# Refining a Nanobody Against Ribosomal Protein uL22

The target is the large ribosomal subunit protein uL22: METKAKLKYARISPRKVRRVTDVIKGKKAGDAMINLEFLPHRGSKIVAKILKSAMANAEQKKVADPESMKVSGVFVDQGPTMKRMKPRAMGRADTIRKRSSHITVILEE

The starting binder is a 114-residue nanobody: QVQLVETGGGLVQPGGSLRLSCTASGFISRYDLMTWYRQAPGKQRELVAVITSSGSSTNYTDSVRGRFTISRDNTKNMVYLQMNSLKPEDTAVYYCNVEFSESWGQGTQVTVSS

Computed backbone of the complex, before any changes:
Amino acid sequence: METKAKLKYARISPRKVRRVTDVIKGKKAGDAMINLEFLPHRGSKIVAKILKSAMANAEQKKVADPESMKVSGVFVDQGPTMKRMKPRAMGRADTIRKRSSHITVILEE
Amino acid sequence: QVQLVETGGGLVQPGGSLRLSCTASGFISRYDLMTWYRQAPGKQRELVAVITSSGSSTNYTDSVRGRFTISRDNTKNMVYLQMNSLKPEDTAVYYCNVEFSESWGQGTQVTVSS
């Protein structure tokens, strides 16, 4: 049995999300949640929400113990990059890039 | 919308034990983690222990590992923290919480001194 959850347009760069993906791939979903709580990265909260959604999807497919499922895949794809212009002194403007991510978590029995 | 009530704090000598209790009411997602935090005067609140909703997995900050045990009773919506071999450094207000909640209870004071 395989279940997944995906979050599109997460307001975080793919690089920052990928910092947290290695600590959960291959672990039981419950243990992955624990690891994310102790991880000091910005993306931990985002990934934890997606992981909880994947477990809820597993429950709807009648998996008895979603927390014992293995995190078999974590995929991070680049989302749209938004450009913003920030006014600066002397008539100059800086370009600010707001990167986003599409994040998929896959659970497997 | 989660309400949290901590009890069981008190004054204890070094080496002593206390058992903290947390009653959680309101909506809690089945997969939310339950946590204990503590805050000593003048310091930031720090994570102490965490448990999954099922109770199957736990973890602890290094300074309490082997001395503290987090547990839960799902039938009573209770979370516990058994604290053994207490040290003066464990003196703090202890709070329980639910992952992602920004609502905090009043906490319970634990004081470890001779």

Residues are numbered sequentially along each chain, rather than by an antibody scheme. The site on the target is largely helical. It offers nonpolar surface at M33, I34 and F38 and again at M55, A56 and P66, alongside charged residues that include D31, E37, K52, E59 and E67.

In the starting binder, CDR1 forms salt bridges from R30 to target E59 and from D32 to target K52. CDR2 lies against target I34 and F38 and makes hydrogen bonds to target D31 and E67, while CDR3 reaches target K45, A48 and K52. All structures and binding outcomes here are computed predictions, not measurements.

Each candidate adds one mutation to the working design, the best binder so far.

## 1. Y31→I

The first candidate carries Y31→I in CDR1, and the prediction is essentially no change in binding. Isoleucine keeps the tyrosine's packing against target K52, M55, A56 and P66, but gives up contact with target E67 and a hydrogen bond to target E59. Binder E99 also loses its salt bridge to target K52, and binder F100 leaves target K45. The contacts do not explain why these losses cost so little. Y31 stays.

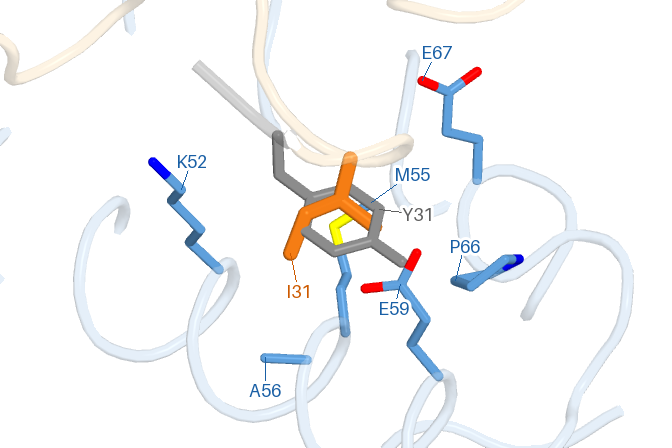
Y31→I, with the old side chain in gray, the new one in orange, and target K52, M55, A56, E59, P66 and E67 in blue. Dashes in these pictures mark polar contacts in a single prediction; the discussion ignores those that don't recur across predictions.

## 2. S53→G

The predicted effect of S53→G on binding is neutral. This CDR2 serine only grazes target E67, and glycine forms a hydrogen bond to that residue through its backbone. The serine side chain therefore seems to contribute little. The working design is unchanged.

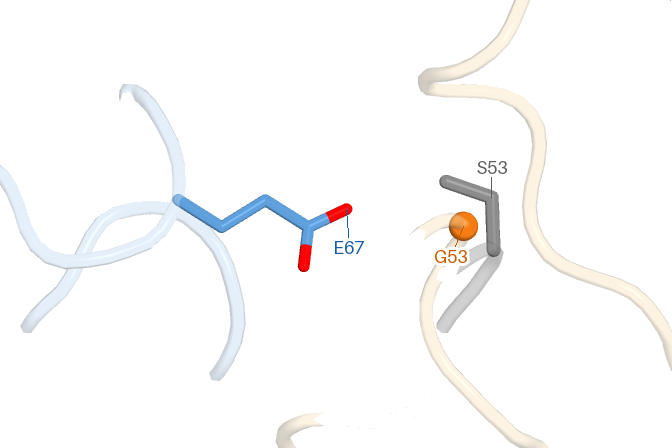
S53→G shown with target E67.

## 3. T52→S

Introduced into CDR2, T52→S improves the predicted affinity. Threonine rests against target G30 and I34, whereas serine, smaller by a methyl group, forms a hydrogen bond to target E67. Binder S57 also settles against target D31, although binder R30 and F100 lose their packing with target E59 and A48, respectively.

A hydroxyl is a good donor to a carboxylate, and removing the methyl may let it turn toward the glutamate. S52 enters the working design.

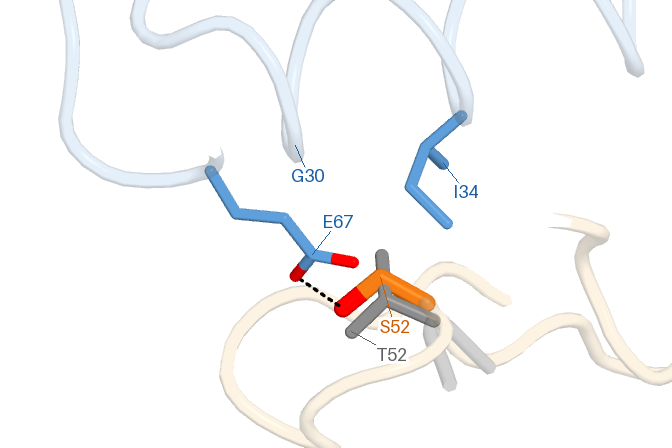
T52→S shown with target G30, I34 and E67.

## 4. R30→H

Next comes R30→H in CDR1, which is predicted to reduce binding. The arginine's salt bridge to target E59 becomes a hydrogen bond. Histidine is shorter and mostly uncharged at neutral pH, so the loss of charge pairing is the likely cost. Added contact between binder Y31 and target A56 does not make up for it, and R30 is retained.

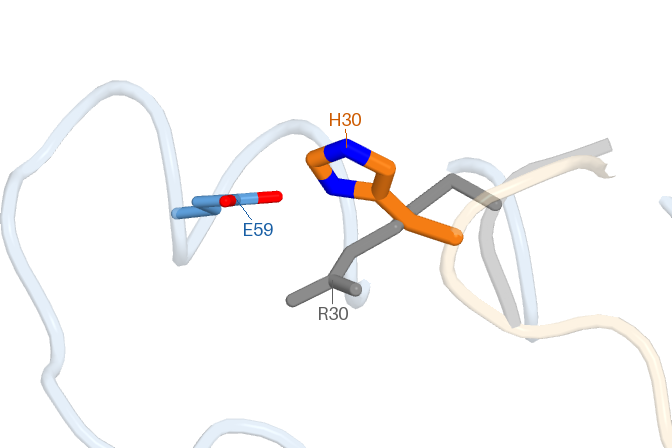
R30→H shown with target E59.

## 5. S56→L

The effect of S56→L on modelled binding is negative. In the working design, this CDR2 serine forms a hydrogen bond to target E67. Leucine finds no lasting partner on the target, although binder S53 gains a bond to the same glutamate. This candidate alone cannot separate the missing hydroxyl from the burden of a bulky, nonpolar group in the loop. The mutation is set aside.

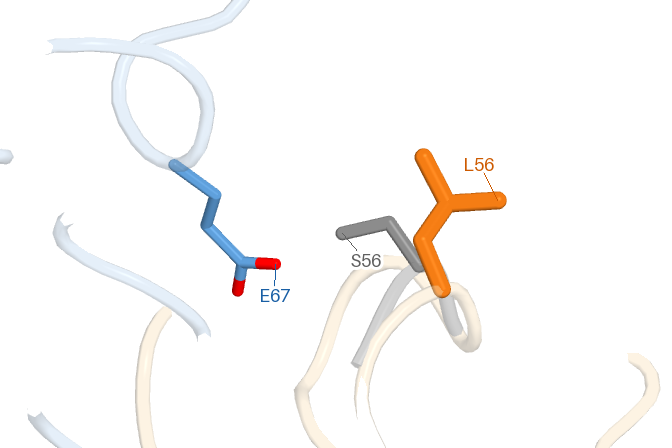
S56→L shown with target E67.

## 6. S53→Y

Placed in the binder, S53→Y gives a predicted affinity that is about the same. Both residues bond to target E67 through the backbone, and binder R30 regains some packing against target E59. Since glycine and tyrosine are both tolerated, side-chain size appears to matter little here. The working design keeps S53.

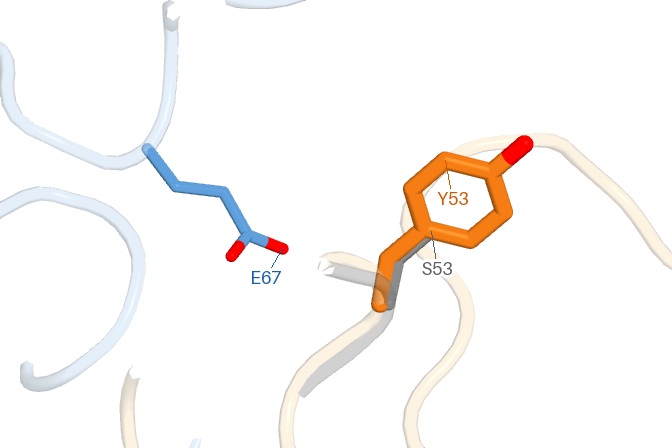
S53→Y shown with target E67.

## 7. N59→T

For N59→T in CDR2, the prediction is weaker binding. Threonine lies against target I34 and F38 just as asparagine does, but binder V50 loses contact with target I34, and binder T35 with target E37. Threonine branches close to the backbone and may disturb how its neighbors sit. It is not carried forward.

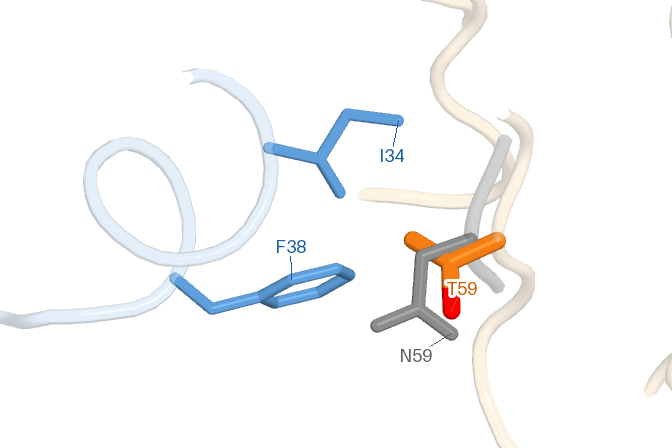
N59→T shown with target I34 and F38.

## 8. N59→M

The computed effect of N59→M on binding is negative. Methionine also touches target I34 and F38, and binder Y31 gains contact with target A56. A flexible, nonpolar side chain would ordinarily suit such partners, so the contacts offer no clear explanation. One possibility is that there is too little room for it. The working design stays as it is.

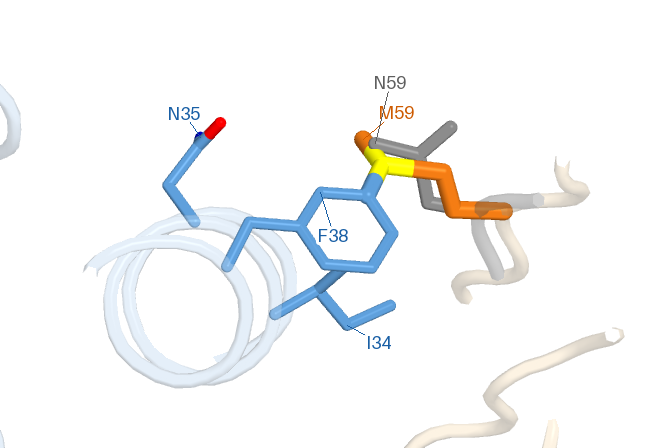
N59→M shown with target I34, N35 and F38.

## 9. S57→V

Introduced into CDR2, S57→V gives a predicted affinity that is severely compromised. Serine fits against target G30, D31 and I34, with hydrogen bonds to both the side chain and the backbone of that aspartate. Valine has no hydroxyl and retains only the contact with target I34.

The disturbance spreads to target E67, which loses its bonds from binder S52 and S56 and its contact with binder Y31. Gains elsewhere, including a bond from binder S53 to that glutamate, do not compensate. S57 seems to anchor the loop, and it stays.

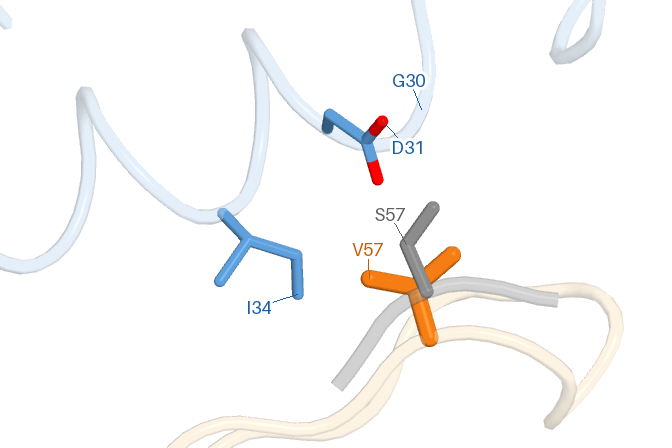
S57→V shown with target G30, D31 and I34.

## 10. S54→V

This candidate carries S54→V in CDR2, and the prediction is reduced binding. Serine bonds to target E67 through both its backbone and its side chain, while valine merely rests against it. Binder Y31 also loses contact with that glutamate, though packing increases elsewhere. Offering a carboxylate methyl groups in place of hydrogen-bond donors is the probable penalty, and S54 is kept.

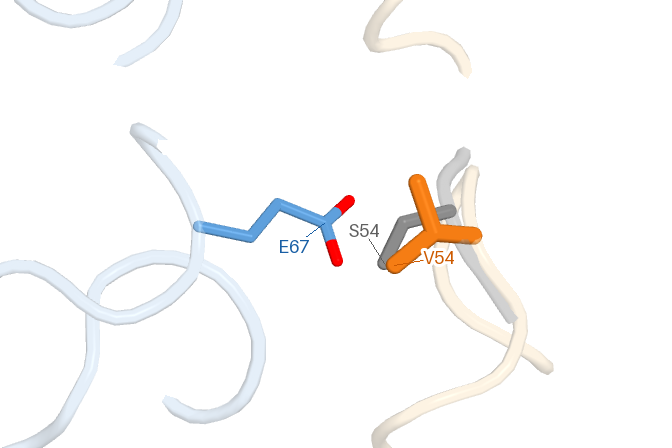
S54→V shown with target E67.

## 11. S57→N

The effect of S57→N on predicted binding is negative. Asparagine preserves the packing with target G30, D31 and I34 and a hydrogen bond to the aspartate, but loses the bond to its backbone. As with valine, binder S52 and S56 release target E67 while binder S53 gains a bond to it.

The penalty is smaller than for valine, which suggests that polarity helps but that the position also needs serine's compact shape. S57 remains.

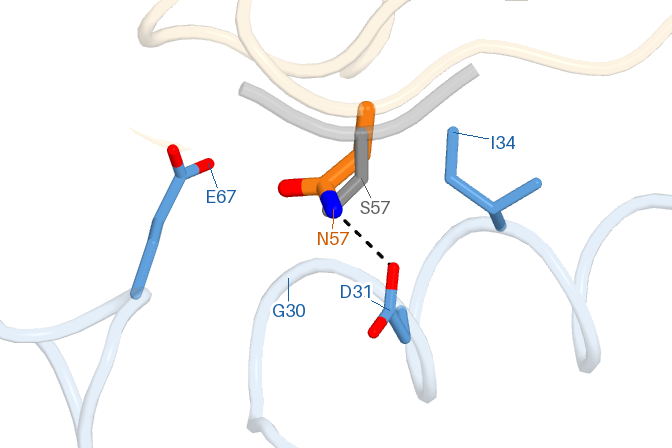
S57→N shown with target G30, D31, I34 and E67.

## 12. Y31→F

Introduced into CDR1, Y31→F gives an improved computed affinity. Removing the hydroxyl removes a hydrogen bond to target E59. The ring keeps its contacts with target K52, M55, P66 and E67, and now packs against target A56 and E59 as well.

A hydroxyl must shed water to enter an interface, and its new bond may not repay that cost. Given the neutral result for isoleucine, the benefit probably depends on the broad ring as well as on nonpolar character. F31 joins S52 in the working design.

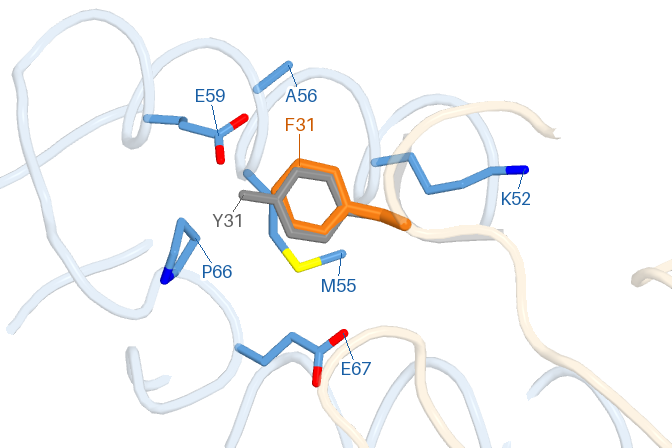
Y31→F shown with target K52, M55, A56, E59, P66 and E67.

## 13. S52→P

For S52→P, the prediction is a large loss of binding. Proline exchanges the hydrogen bond to target E67 for packing against target I34. Binder S56 also loses its bond to target E67, and binder S57 no longer packs against target G30 and D31.

Proline lacks both a hydroxyl and a backbone NH, and its rigid ring may distort CDR2. New contacts elsewhere, including a salt bridge from binder E102 to target K45, do not rescue it. S52 is retained.

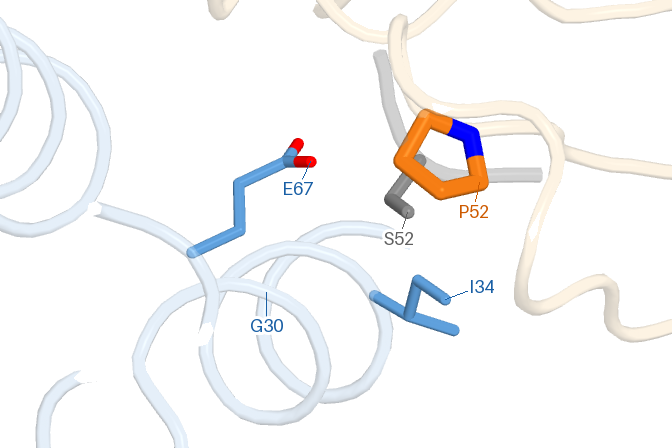
S52→P shown with target G30, I34 and E67.

## 14. S56→G

The modelled effect of S56→G on binding is neutral. Glycine gives up the hydrogen bond to target E67 and makes no persistent contact in its place. Leucine loses the same bond and fares worse, so its penalty more likely arises from bulk or nonpolar character than from the missing bond. With no gain from glycine, S56 stays.

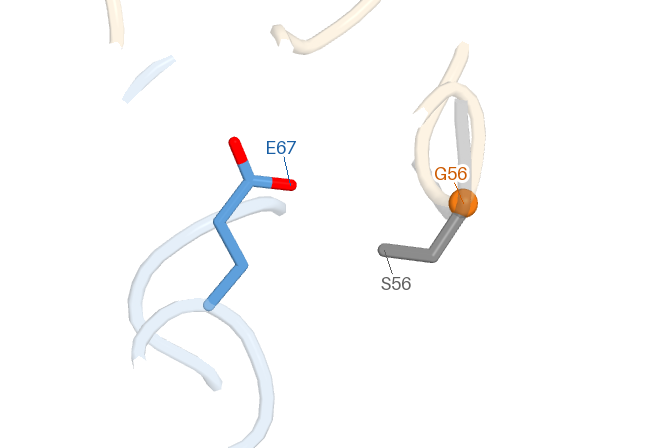
S56→G shown with target E67.

## 15. N59→G

Placed in the binder, N59→G raises the predicted affinity. Asparagine packs against target I34 and F38, whereas glycine scarcely reaches them. Elsewhere, binder F100 gains contact with target K49, and binder L33 loses contact with target I34.

These contacts do not by themselves explain the gain. Together with the threonine and methionine results, it suggests that a side chain here crowds the target and that removing it lets the surfaces settle. G59 joins F31 and S52 in the working design.

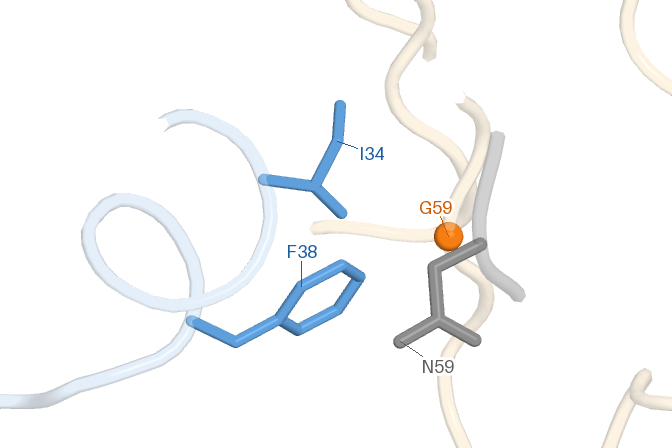
N59→G shown with target I34 and F38.

## 16. T58→S

With T58→S in CDR2, the prediction is no appreciable change in binding. Either residue only brushes target I34, and the other contacts hold. The same substitution helps at binder position 52, but here the hydroxyl gains no partner on the target, which may account for the difference. T58 is kept.

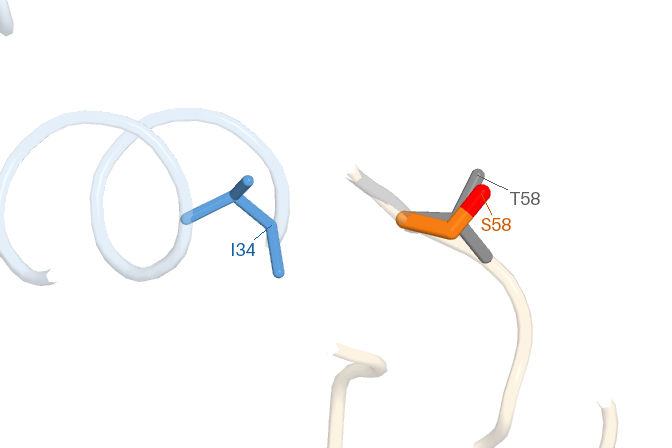
T58→S shown with target I34.

## 17. L33→Y

The predicted effect of L33→Y on binding is strongly negative. This CDR1 leucine sits against target M33 and E37. Tyrosine instead contacts target M33 and I34 and forms a hydrogen bond to the backbone of target G30.

Meanwhile, binder F31 and S56 lose their contacts with target E67, and binder S57 loses its bond to the backbone of target D31. The larger ring probably displaces these neighbors, at a cost that new contacts from binder S53 and F100 cannot offset. L33 stays.

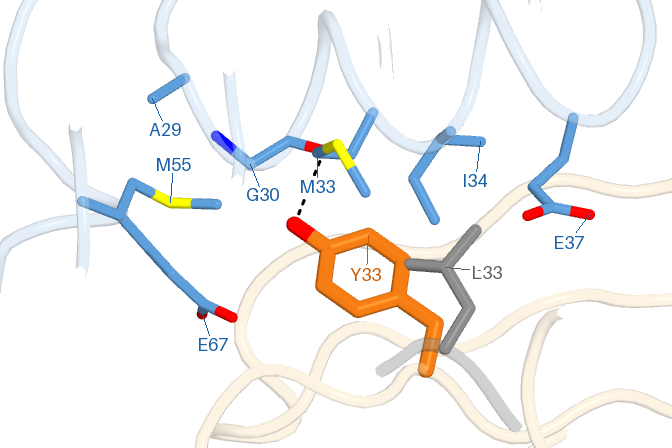
L33→Y shown with target residues including G30, M33, I34, E37 and E67.

## The final design

The best design overall combines Y31→F, T52→S and N59→G: QVQLVETGGGLVQPGGSLRLSCTASGFISRFDLMTWYRQAPGKQRELVAVISSSGSSTGYTDSVRGRFTISRDNTKNMVYLQMNSLKPEDTAVYYCNVEFSESWGQGTQVTVSS

It is predicted to bind far better than the starting nanobody, and its interface is modelled with confidence.

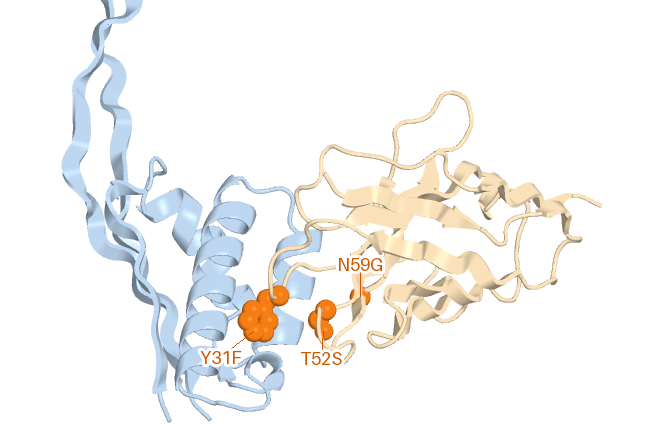
The final complex, with the target in pale blue, the binder in pale orange, and the side chains that differ from the start as orange spheres.

## What this target wants from a binder

In CDR2, the predictions favor small hydrogen-bond donors facing the target's acidic residues: serines at binder positions 52 and 54 for target E67, and at 57 for target D31. They also favor glycine at binder position 59, opposite target I34 and F38. Binder positions 53 and 58 tolerate the substitutions tried, and 56 accepts glycine.

In CDR1, they favor phenylalanine at 31 for the surface around target M55, A56 and P66, arginine at 30 to pair with target E59, and the moderate bulk of leucine at 33. The modelled interface also includes binder L47 and V50 against target E37 and F38, salt bridges from binder D32 and E99 to target K52, and binder F100 against target K45 and K49. Alternatives at those positions are untested.

The predictions argue against valine at binder positions 54 and 57, asparagine at 57, leucine at 56, proline at 52, histidine at 30, tyrosine at 33, and threonine or methionine at 59. Each retained mutation makes a side chain smaller, and the modelled site appears to favor a close, uncrowded fit that preserves the key polar contacts with target D31, E59 and E67.